Designing an antibody against a bacterial peptidylprolyl isomerase

The target was a bacterial peptidylprolyl isomerase, or possibly one domain of it, an enzyme that interconverts cis and trans peptide bonds preceding proline.

Target sequence: DAEKAPLTTENFVQYVKDGHYNGTVFHRVIKGFMIQGGGFEAGMSQKKTRATIQNEADNGLKNKKYSIAMARAMEPHSASAQLFINSSGNDFLNHSGKNVQGWGYAVF

Starting antibody variable domains: VH: EVQLVQSGPEVKKPGASIKVSCRASGYTFNGYEITWVRQAPGQGLEWMGWIRPFNGKSNSAQKFQGRVTMTTDTSTSTAYMEVRSLRSDDTAVYYCAREPLAPFTDYYSTYWGQGTLVTVSS VL: DIVMTQSPLSLPVTLGQPASISCRSSRGLQDGNTYVELNWFQQRPGQSPRRLIHNAFFRDSGVPDRFSGSGSRTDFTLKISRVEAEDVGVYYCMQNFEDPYTFGQGTKVEIK

Predicted complex (target, then binder):
């Protein structure tokens, strides 16, 4: 959703145009929760990334079942290439406040 | 500092119940799930199940369903695992472990409690 | 249940030598384009277990790079490139592909 998550969408499209996701796998799977990928190739190599982006999770989009969102480090504004697909509705990942615990994960 | 501190050892008779506690500190409790594993003396590891504090949902191995209950108290950051109708073959060290739940990019680590020895004998 | 079979069950090693532990599953541990659902744990004498490797290949945070995992489908290996004294303990493989999650029997590593 480029209107509600413009920076996130632009970042993702650029990685797609760069072929970044070619050869990557879902390296982290938690059944009943989510699957995460976009960082590692099948041969265990971590792919290089560009600079991190601002977290747009405060845009009202929710981590509903089958939505796609940006994975990130503990720091809220640290996403780059990794993403996850929600296997269930995961409300605890939604934005609830501008702090480390509550920033959430940006759906796009 | 991340810590998981479990309740102390207990001796129980067959047919009794036990509730093991696992108090967590040093991290955001809701961002992680708690997994329970046991180890009979001199034996290998046996997975029991997991619980997710943020919504209270849990899943346990089928052999334990009906007599194991997993709960959390988020106000105290504590997980509990209760085993009812204890048998002598439930004698084991019971461990809790923290596993990442949130989709972190750079933290694949687990922390384990020190273990709780439960001895079931008549 | 998926049966996990380790070999050897006892592994005496010399300091500085490589060591290798095998784990075989009774069924494949992977769906499509996901990583294999195979983990390796270490339990030092008198201590709680810790995970070394997740998804067959990837070291957990803080695990020394002398530990590596490999394998596919049903056959998996944990390698220690140069054994150190602190590597003594029991090593377990574990599948988290389907309920119930199951461990191998364990491989006891000792310095000879």
């Amino acid at each position: 959703d480029a209107e509600k998550a413009p920076l996130t969408t632009e970042n993702f499209v650029q990685y797609v145009k760069d072929g970044h996701y070619n050869g990557t796998v879902f390296h982290r799977v938690i059944k009943g929760f989510m699957i995460q990928g976009g960082g590692f190739e099948a041969g265990m190599s971590q792919k290089k990334t560009r600079a991190t982006i601002q977290n747009e999770a405060d845009n009202g989009l929710k981590n509903k079942k089958y939505s796609i969102a940006m994975a990130r480090a503990m720091e809220p504004h640290s996403a780059s290439a990794q993403l996850f697909i929600n296997s269930s509705g995961n409300d605890f990942l939604n934005h609830s406040g501008k702090n480390v615990q509550g920033w959430g994960y940006a759906v796009f | 500092e991340v810590q998981l501190v479990q309740s102390g050892p207990e001796v129980k008779k067959p047919g009794a119940s036990i509730k093991v506690s696992c108090r967590a500190s040093g991290y955001t409790f809701n961002g992680y799930e708690i997994t329970w594993v046991r180890q009979a003396p001199g034996q290998g590891l046996e997975w029991m199940g997991w619980i997710r504090p943020f919504n209270g949902k849990s899943n346990s191995a089928q052999k334990f369903q009906g007599r194991v209950t997993m709960t959390t108290d988020t106000s105290t950051s504590t997980a509990y695992m209760e085993v009812r109708s204890l048998r002598s073959d439930d004698t084991a060290v019971y461990y809790c472990a923290r596993e990442p739940l949130a989709p972190f990019t750079d933290y694949y680590s687990t922390y384990w409690g020190q273990g709780t020895l439960v001895t079931v004998s008549s | 249940d998926i049966v996990m079979t380790q070999s050897p069950l006892s592994l005496p090693v010399t300091l500085g030598q490589p060591a290798s532990i095998s784990c075989r599953s009774s069924r494949g541990l992977q769906d499509g384009n996901t990583y294999v659902e195979l983990n390796w744990f270490q339990q030092r004498p008198g201590q709680s277990p810790r995970r070394l490797i997740h998804n067959a290949f990837f070291r957990d945070s803080g695990v020394p790079d002398r530990f590596s995992g490999s394998g596919s489908r049903t056959d998996f290996t944990l390698k220690i490139s140069r054994v150190e004294a602190e590597d003594v303990g029991v090593y377990y493989c574990m599948q988290n592909f389907e309920d119930p999650y199951t461990f191998g029997q364990g491989t006891k590593v000792e310095i000879k």

The site combined hydrophobic residues, including Met34, Phe84, Phe92 and Leu93, with polar ones such as Arg28, Gln36 and Arg72. Numbering runs sequentially along each chain, and antibody residues are marked heavy-chain or light-chain. Structures and outcomes were computed, not measured, with each change judged by how a prediction rated the interface.

Mutant 1. Heavy-chain Thr28Val and Pro100Tyr were expected to enhance affinity over the starting design. Position 28, in CDR-H1, lost its contact with target Gln101, which heavy-chain Tyr27 picked up. In CDR-H3, the new tyrosine only grazed target Arg28, to which the proline backbone had hydrogen-bonded. These contacts did not explain the gain. Both changes were kept.

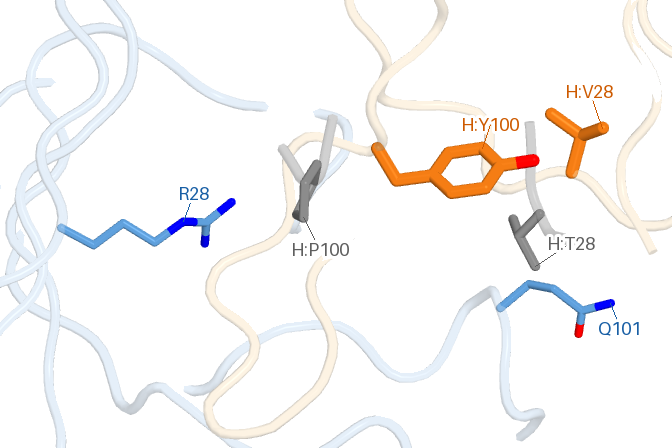
Heavy-chain Pro100Tyr and Thr28Val near target Arg28 and Gln101, with old side chains gray, new ones orange and target residues blue. Throughout, dashed lines are the polar contacts of just the one model drawn; some don't hold up in repeat predictions, and the text doesn't count them.

Mutant 2. Heavy-chain Tyr27Phe with light-chain Phe57Tyr left predicted affinity about level with the best design so far. The rings still lay against target Gln101 and Met44, respectively, suggesting that neither contact depended on a hydroxyl. Neither change was retained.

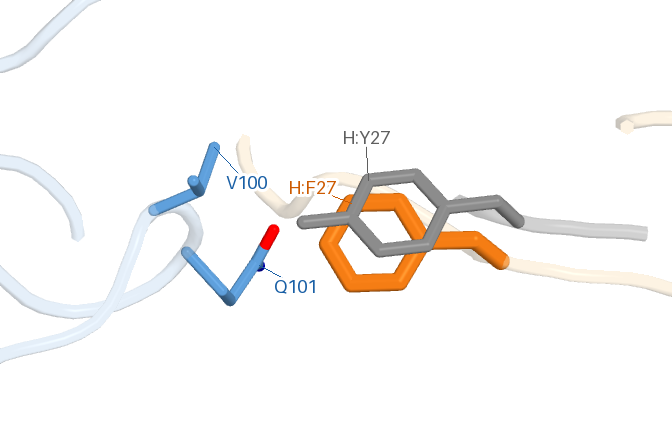
Heavy-chain Tyr27Phe beside target Val100 and Gln101.

Mutant 3. A large reduction in affinity was expected from heavy-chain Tyr100Arg and Tyr107Leu. The tyrosines had brushed target Arg28 and rested on target Met74, respectively, but the mutant could not be placed reliably. Repulsion between arginines or loss of aromatic packing may have contributed. Both changes were discarded.

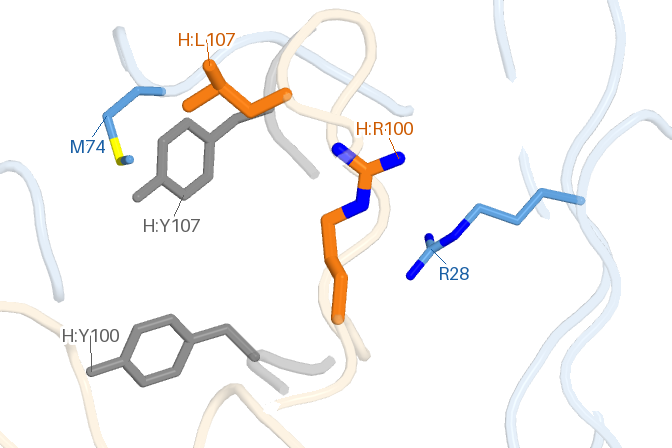
Heavy-chain Tyr100Arg and Tyr107Leu with target Arg28 and Met74.

Mutant 4. Heavy-chain Gly31Phe and Phe54Tyr were together expected to enhance affinity. Glycine, having no side chain, had scarcely reached target Phe92, whereas phenylalanine packed against it. In CDR-H2, position 54 kept its contact with target Phe92 and added target Phe33. Fuller burial of this aromatic patch probably helped, and the pair was carried forward.

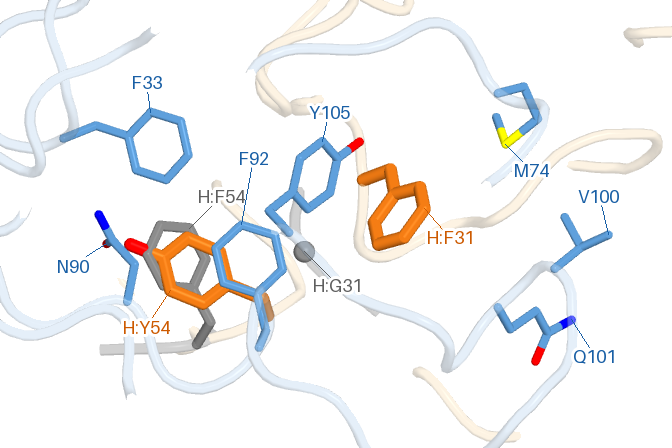
Heavy-chain Phe54Tyr and Gly31Phe among target residues including Phe33, Phe92 and Tyr105.

Mutant 5. Combining heavy-chain Val28Ser with Phe104Gln was expected to reduce affinity. Serine lost the contact that valine had by now made with target Gln101. Glutamine preserved the backbone hydrogen bond to target Gln36 and the contact with target Met74, but no longer covered target Ala73. Both new side chains were more polar, perhaps weakening the packing. The mutant was dropped.

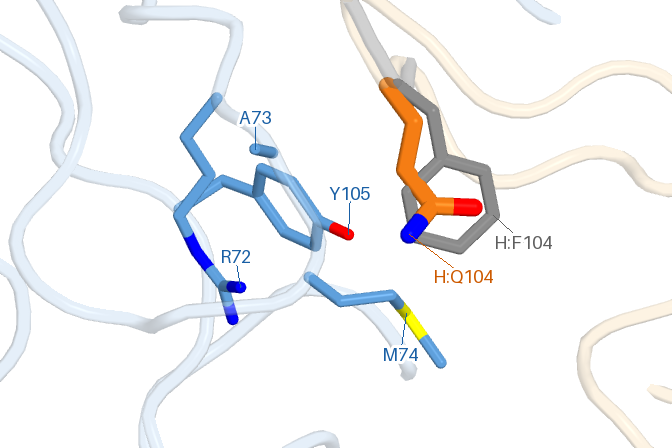
Heavy-chain Phe104Gln near target Arg72, Ala73 and Met74.

Mutant 6. Heavy-chain Pro103Tyr and Thr105Trp were expected to reduce affinity sharply. The proline had nestled among target Met34, Phe84, Leu93 and Tyr105, and both original residues had hydrogen-bonded to the backbone of target Arg72. No dependable binding mode emerged, possibly because the large rings did not fit. Neither change was kept.

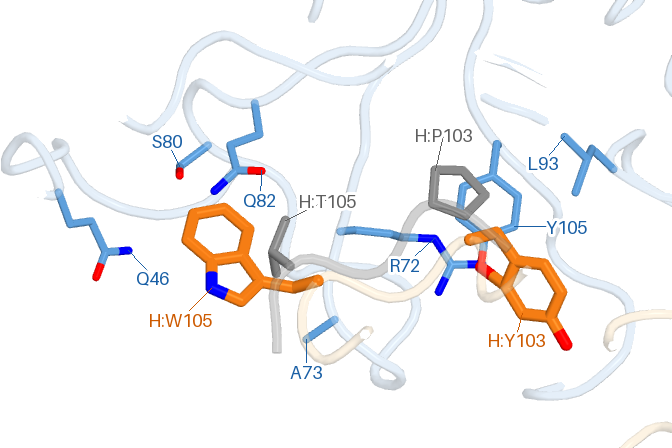
Heavy-chain Pro103Tyr and Thr105Trp amid target Arg72, Gln82, Leu93 and Tyr105.

Mutant 7. With heavy-chain Pro103Asp and Phe104Lys, expected affinity fell steeply. Charges replaced two hydrophobic side chains, one in the proline's pocket and one against target Ala73 and Met74, and the antibody's placement became uncertain. Burying a charge means stripping away its water, a plausible cost here. The pair was rejected.

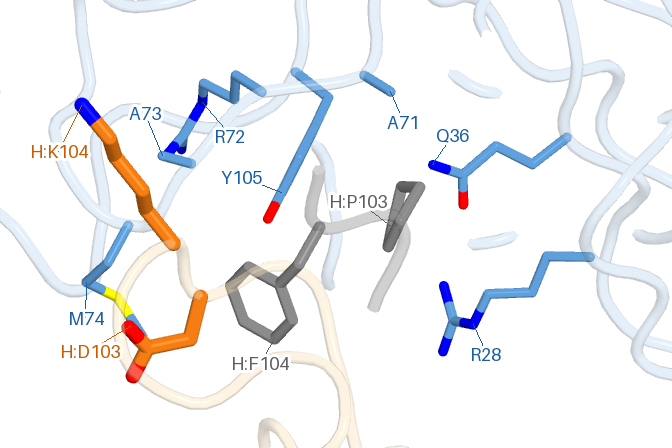
Heavy-chain Pro103Asp and Phe104Lys laid onto the earlier design's pose, near target Arg28, Gln36, Met74 and Tyr105.

Mutant 8. Reduced affinity was expected for heavy-chain Val28Gln with Phe104Ala. Glutamine still reached target Gln101. Alanine kept the backbone hydrogen bond to target Gln36 but lost target Ala73 and Met74. Together with mutant 5, this suggested that the ring at position 104 mattered, although position 28 changed both times. The best design so far stood.

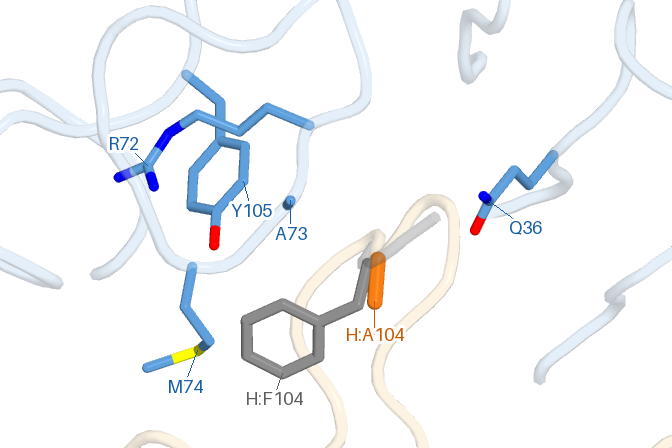
Heavy-chain Phe104Ala with target Gln36, Ala73 and Met74.

Mutant 9. Heavy-chain Phe31Tyr and light-chain Tyr35Met were expected to enhance affinity. The new tyrosine extended its packing from target Phe92 to Leu93 and Tyr105. In CDR-L1, the flexible methionine gave up target Val25, Glu41 and Ala42, kept His27 and Phe40, and gained Met44 and a backbone hydrogen bond with His27. Heavy-chain Val28 and Tyr32 also reached target Met74. Better hydrophobic packing on either chain could have accounted for the gain, and both changes were adopted.

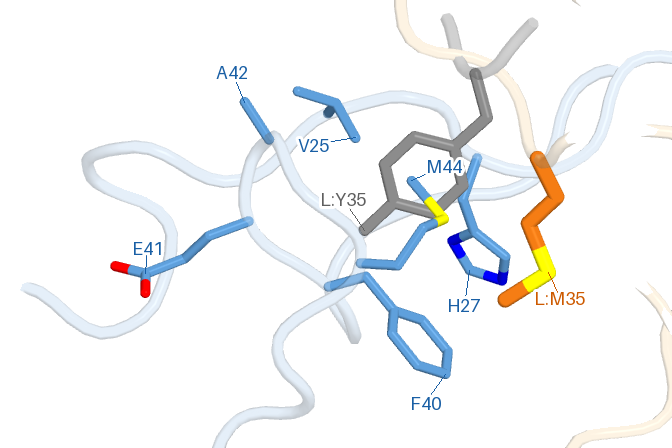
Light-chain Tyr35Met near target His27, Phe40, Glu41 and Met44.

Mutant 10. Pairing heavy-chain Pro103Tyr with light-chain Thr34Tyr was expected to reduce affinity greatly. The proline had filled its pocket and the threonine had touched target Val29, but the mutant had no credible placement. As in mutant 6, crowding at heavy-chain position 103 was a likely cause, though not an isolated one. Both changes were set aside.

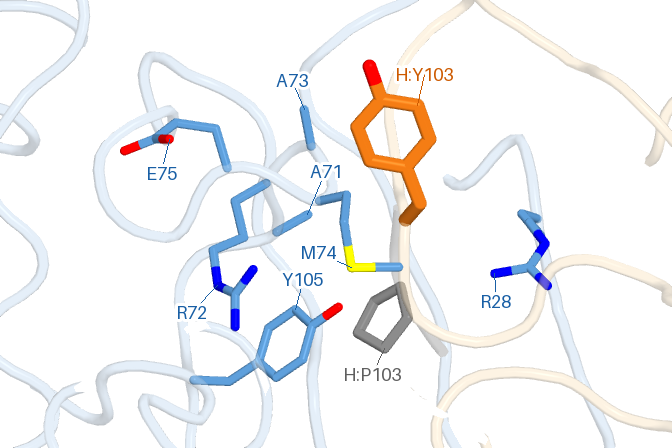
Heavy-chain Pro103Tyr laid onto the earlier design's pose, near target Ala71, Arg72 and Tyr105.

Mutant 11. Heavy-chain Asn30Lys and Pro103Ser brought a large expected reduction in affinity. Lysine, like asparagine, hardly met the target. Serine lost the pocket contacts and the backbone hydrogen bond with target Arg72, merely skimming target Arg28 and Met74. A small residue thus fared poorly too, suggesting that proline's shape and rigidity mattered beyond its size. Neither change was retained.

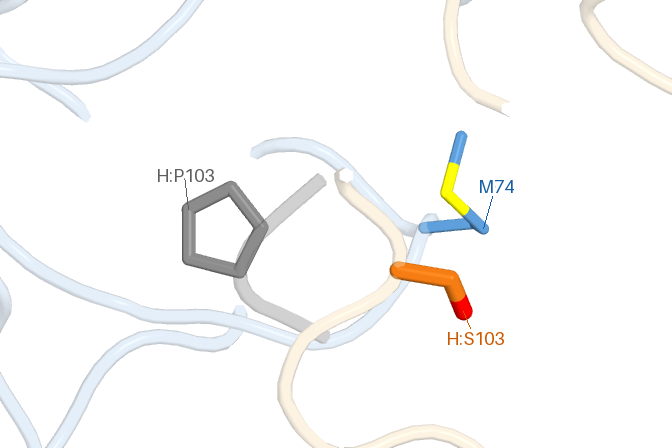
Heavy-chain Pro103Ser near target Met74, with the old binder laid onto the new pose.

Mutant 12. For heavy-chain Pro103Asn and Thr105Tyr, the expectation was much reduced affinity. The antibody shifted, and asparagine lay against target Met74 instead of in the pocket. Tyrosine still touched target Ala71, Arg72 and Gln82, but lacked the threonine's hydrogen bonds to the backbone of target Arg72 and Ala73. Surface contact apparently could not replace these anchors. The mutant was discarded.

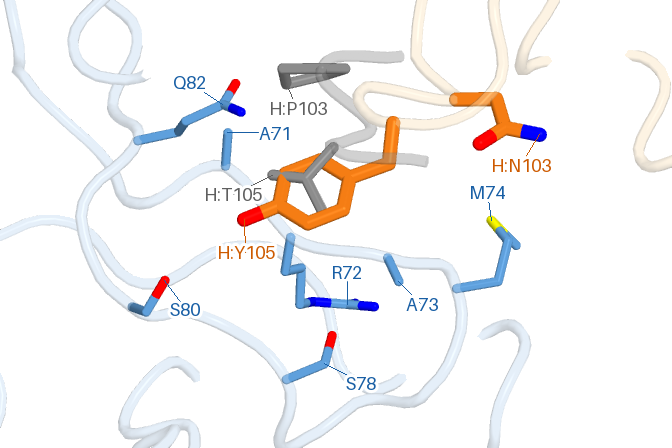
Heavy-chain Thr105Tyr and Pro103Asn with target Ala71, Arg72, Met74 and Gln82.

Mutant 13. Heavy-chain Val28Thr and Thr105Pro were expected to reduce affinity severely. Valine had packed against target Met74, Val100 and Gln101, while the more polar threonine made only glancing contact. Proline, which has neither a backbone NH nor a hydroxyl, lost the hydrogen bonds to target Arg72 and Ala73, though its backbone gained one to target Gln82. Both changes were dropped.

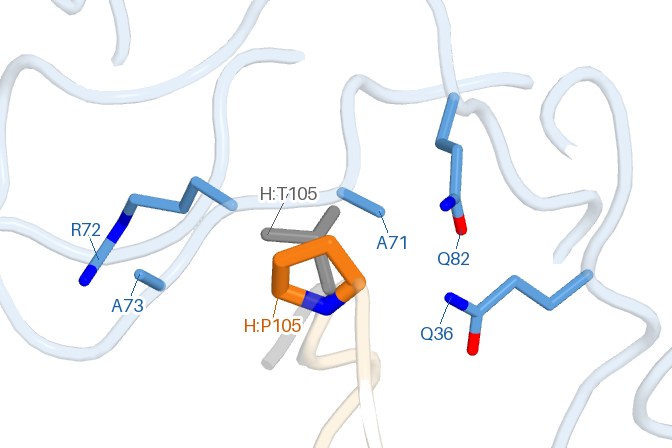
Heavy-chain Thr105Pro among target Ala71, Arg72, Ala73 and Gln82.

Mutant 14. Heavy-chain Thr105Pro with light-chain Gln30Arg was expected to reduce affinity. The proline lost the same hydrogen bonds, and light-chain position 30 made no stable contact before or after, pointing to the proline as the cause. The drop was smaller than in mutant 13, hinting that heavy-chain Val28 had been useful. This pair was not kept.

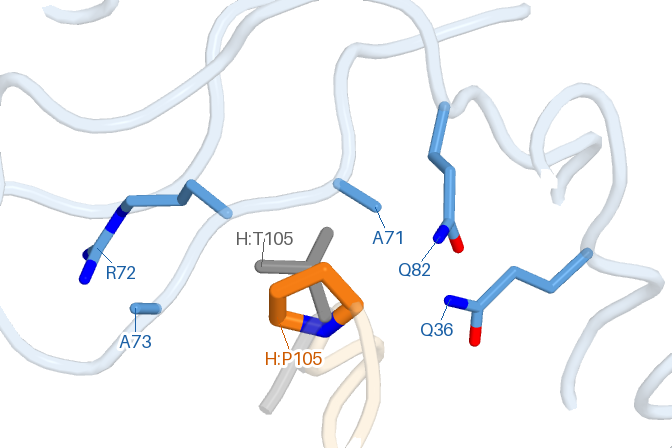
Heavy-chain Thr105Pro beside target Gln36, Arg72, Ala73 and Gln82.

The best design overall was mutant 9, carrying heavy-chain Thr28Val, Gly31Tyr, Phe54Tyr and Pro100Tyr plus light-chain Tyr35Met. Its interface was modelled with confidence, and its expected affinity was greatly enhanced over the start.

Final sequences: VH: EVQLVQSGPEVKKPGASIKVSCRASGYVFNYYEITWVRQAPGQGLEWMGWIRPYNGKSNSAQKFQGRVTMTTDTSTSTAYMEVRSLRSDDTAVYYCAREYLAPFTDYYSTYWGQGTLVTVSS VL: DIVMTQSPLSLPVTLGQPASISCRSSRGLQDGNTMVELNWFQQRPGQSPRRLIHNAFFRDSGVPDRFSGSGSRTDFTLKISRVEAEDVGVYYCMQNFEDPYTFGQGTKVEIK

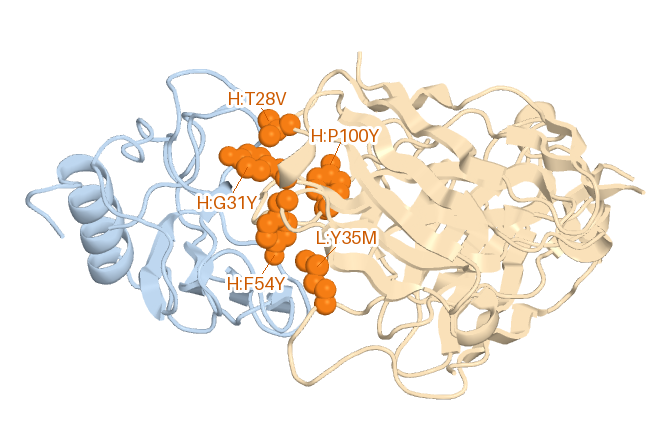
The final complex, with the target pale blue, the binder pale orange and side chains that differ from the start as orange spheres.

The predictions favored an interface centered on CDR-H3: heavy-chain Pro103 in the pocket of target Met34, Ala71, Phe84, Leu93 and Tyr105, heavy-chain Phe104 over target Ala73 and Met74, and heavy-chain Thr105 hydrogen-bonded to the target backbone. The preceding stretch of the loop bonded to target Arg28 through its own backbone. Around this core, they favored aromatics at heavy-chain 31 and 54 against target Phe92, a compact hydrophobe at heavy-chain 28, and methionine at light-chain 35 against target Phe40 and Met44, although each arrived with a partner change. They disfavored every tested replacement of heavy-chain Pro103, small, polar or charged residues at heavy-chain 104, and bulky rings or proline at heavy-chain 105.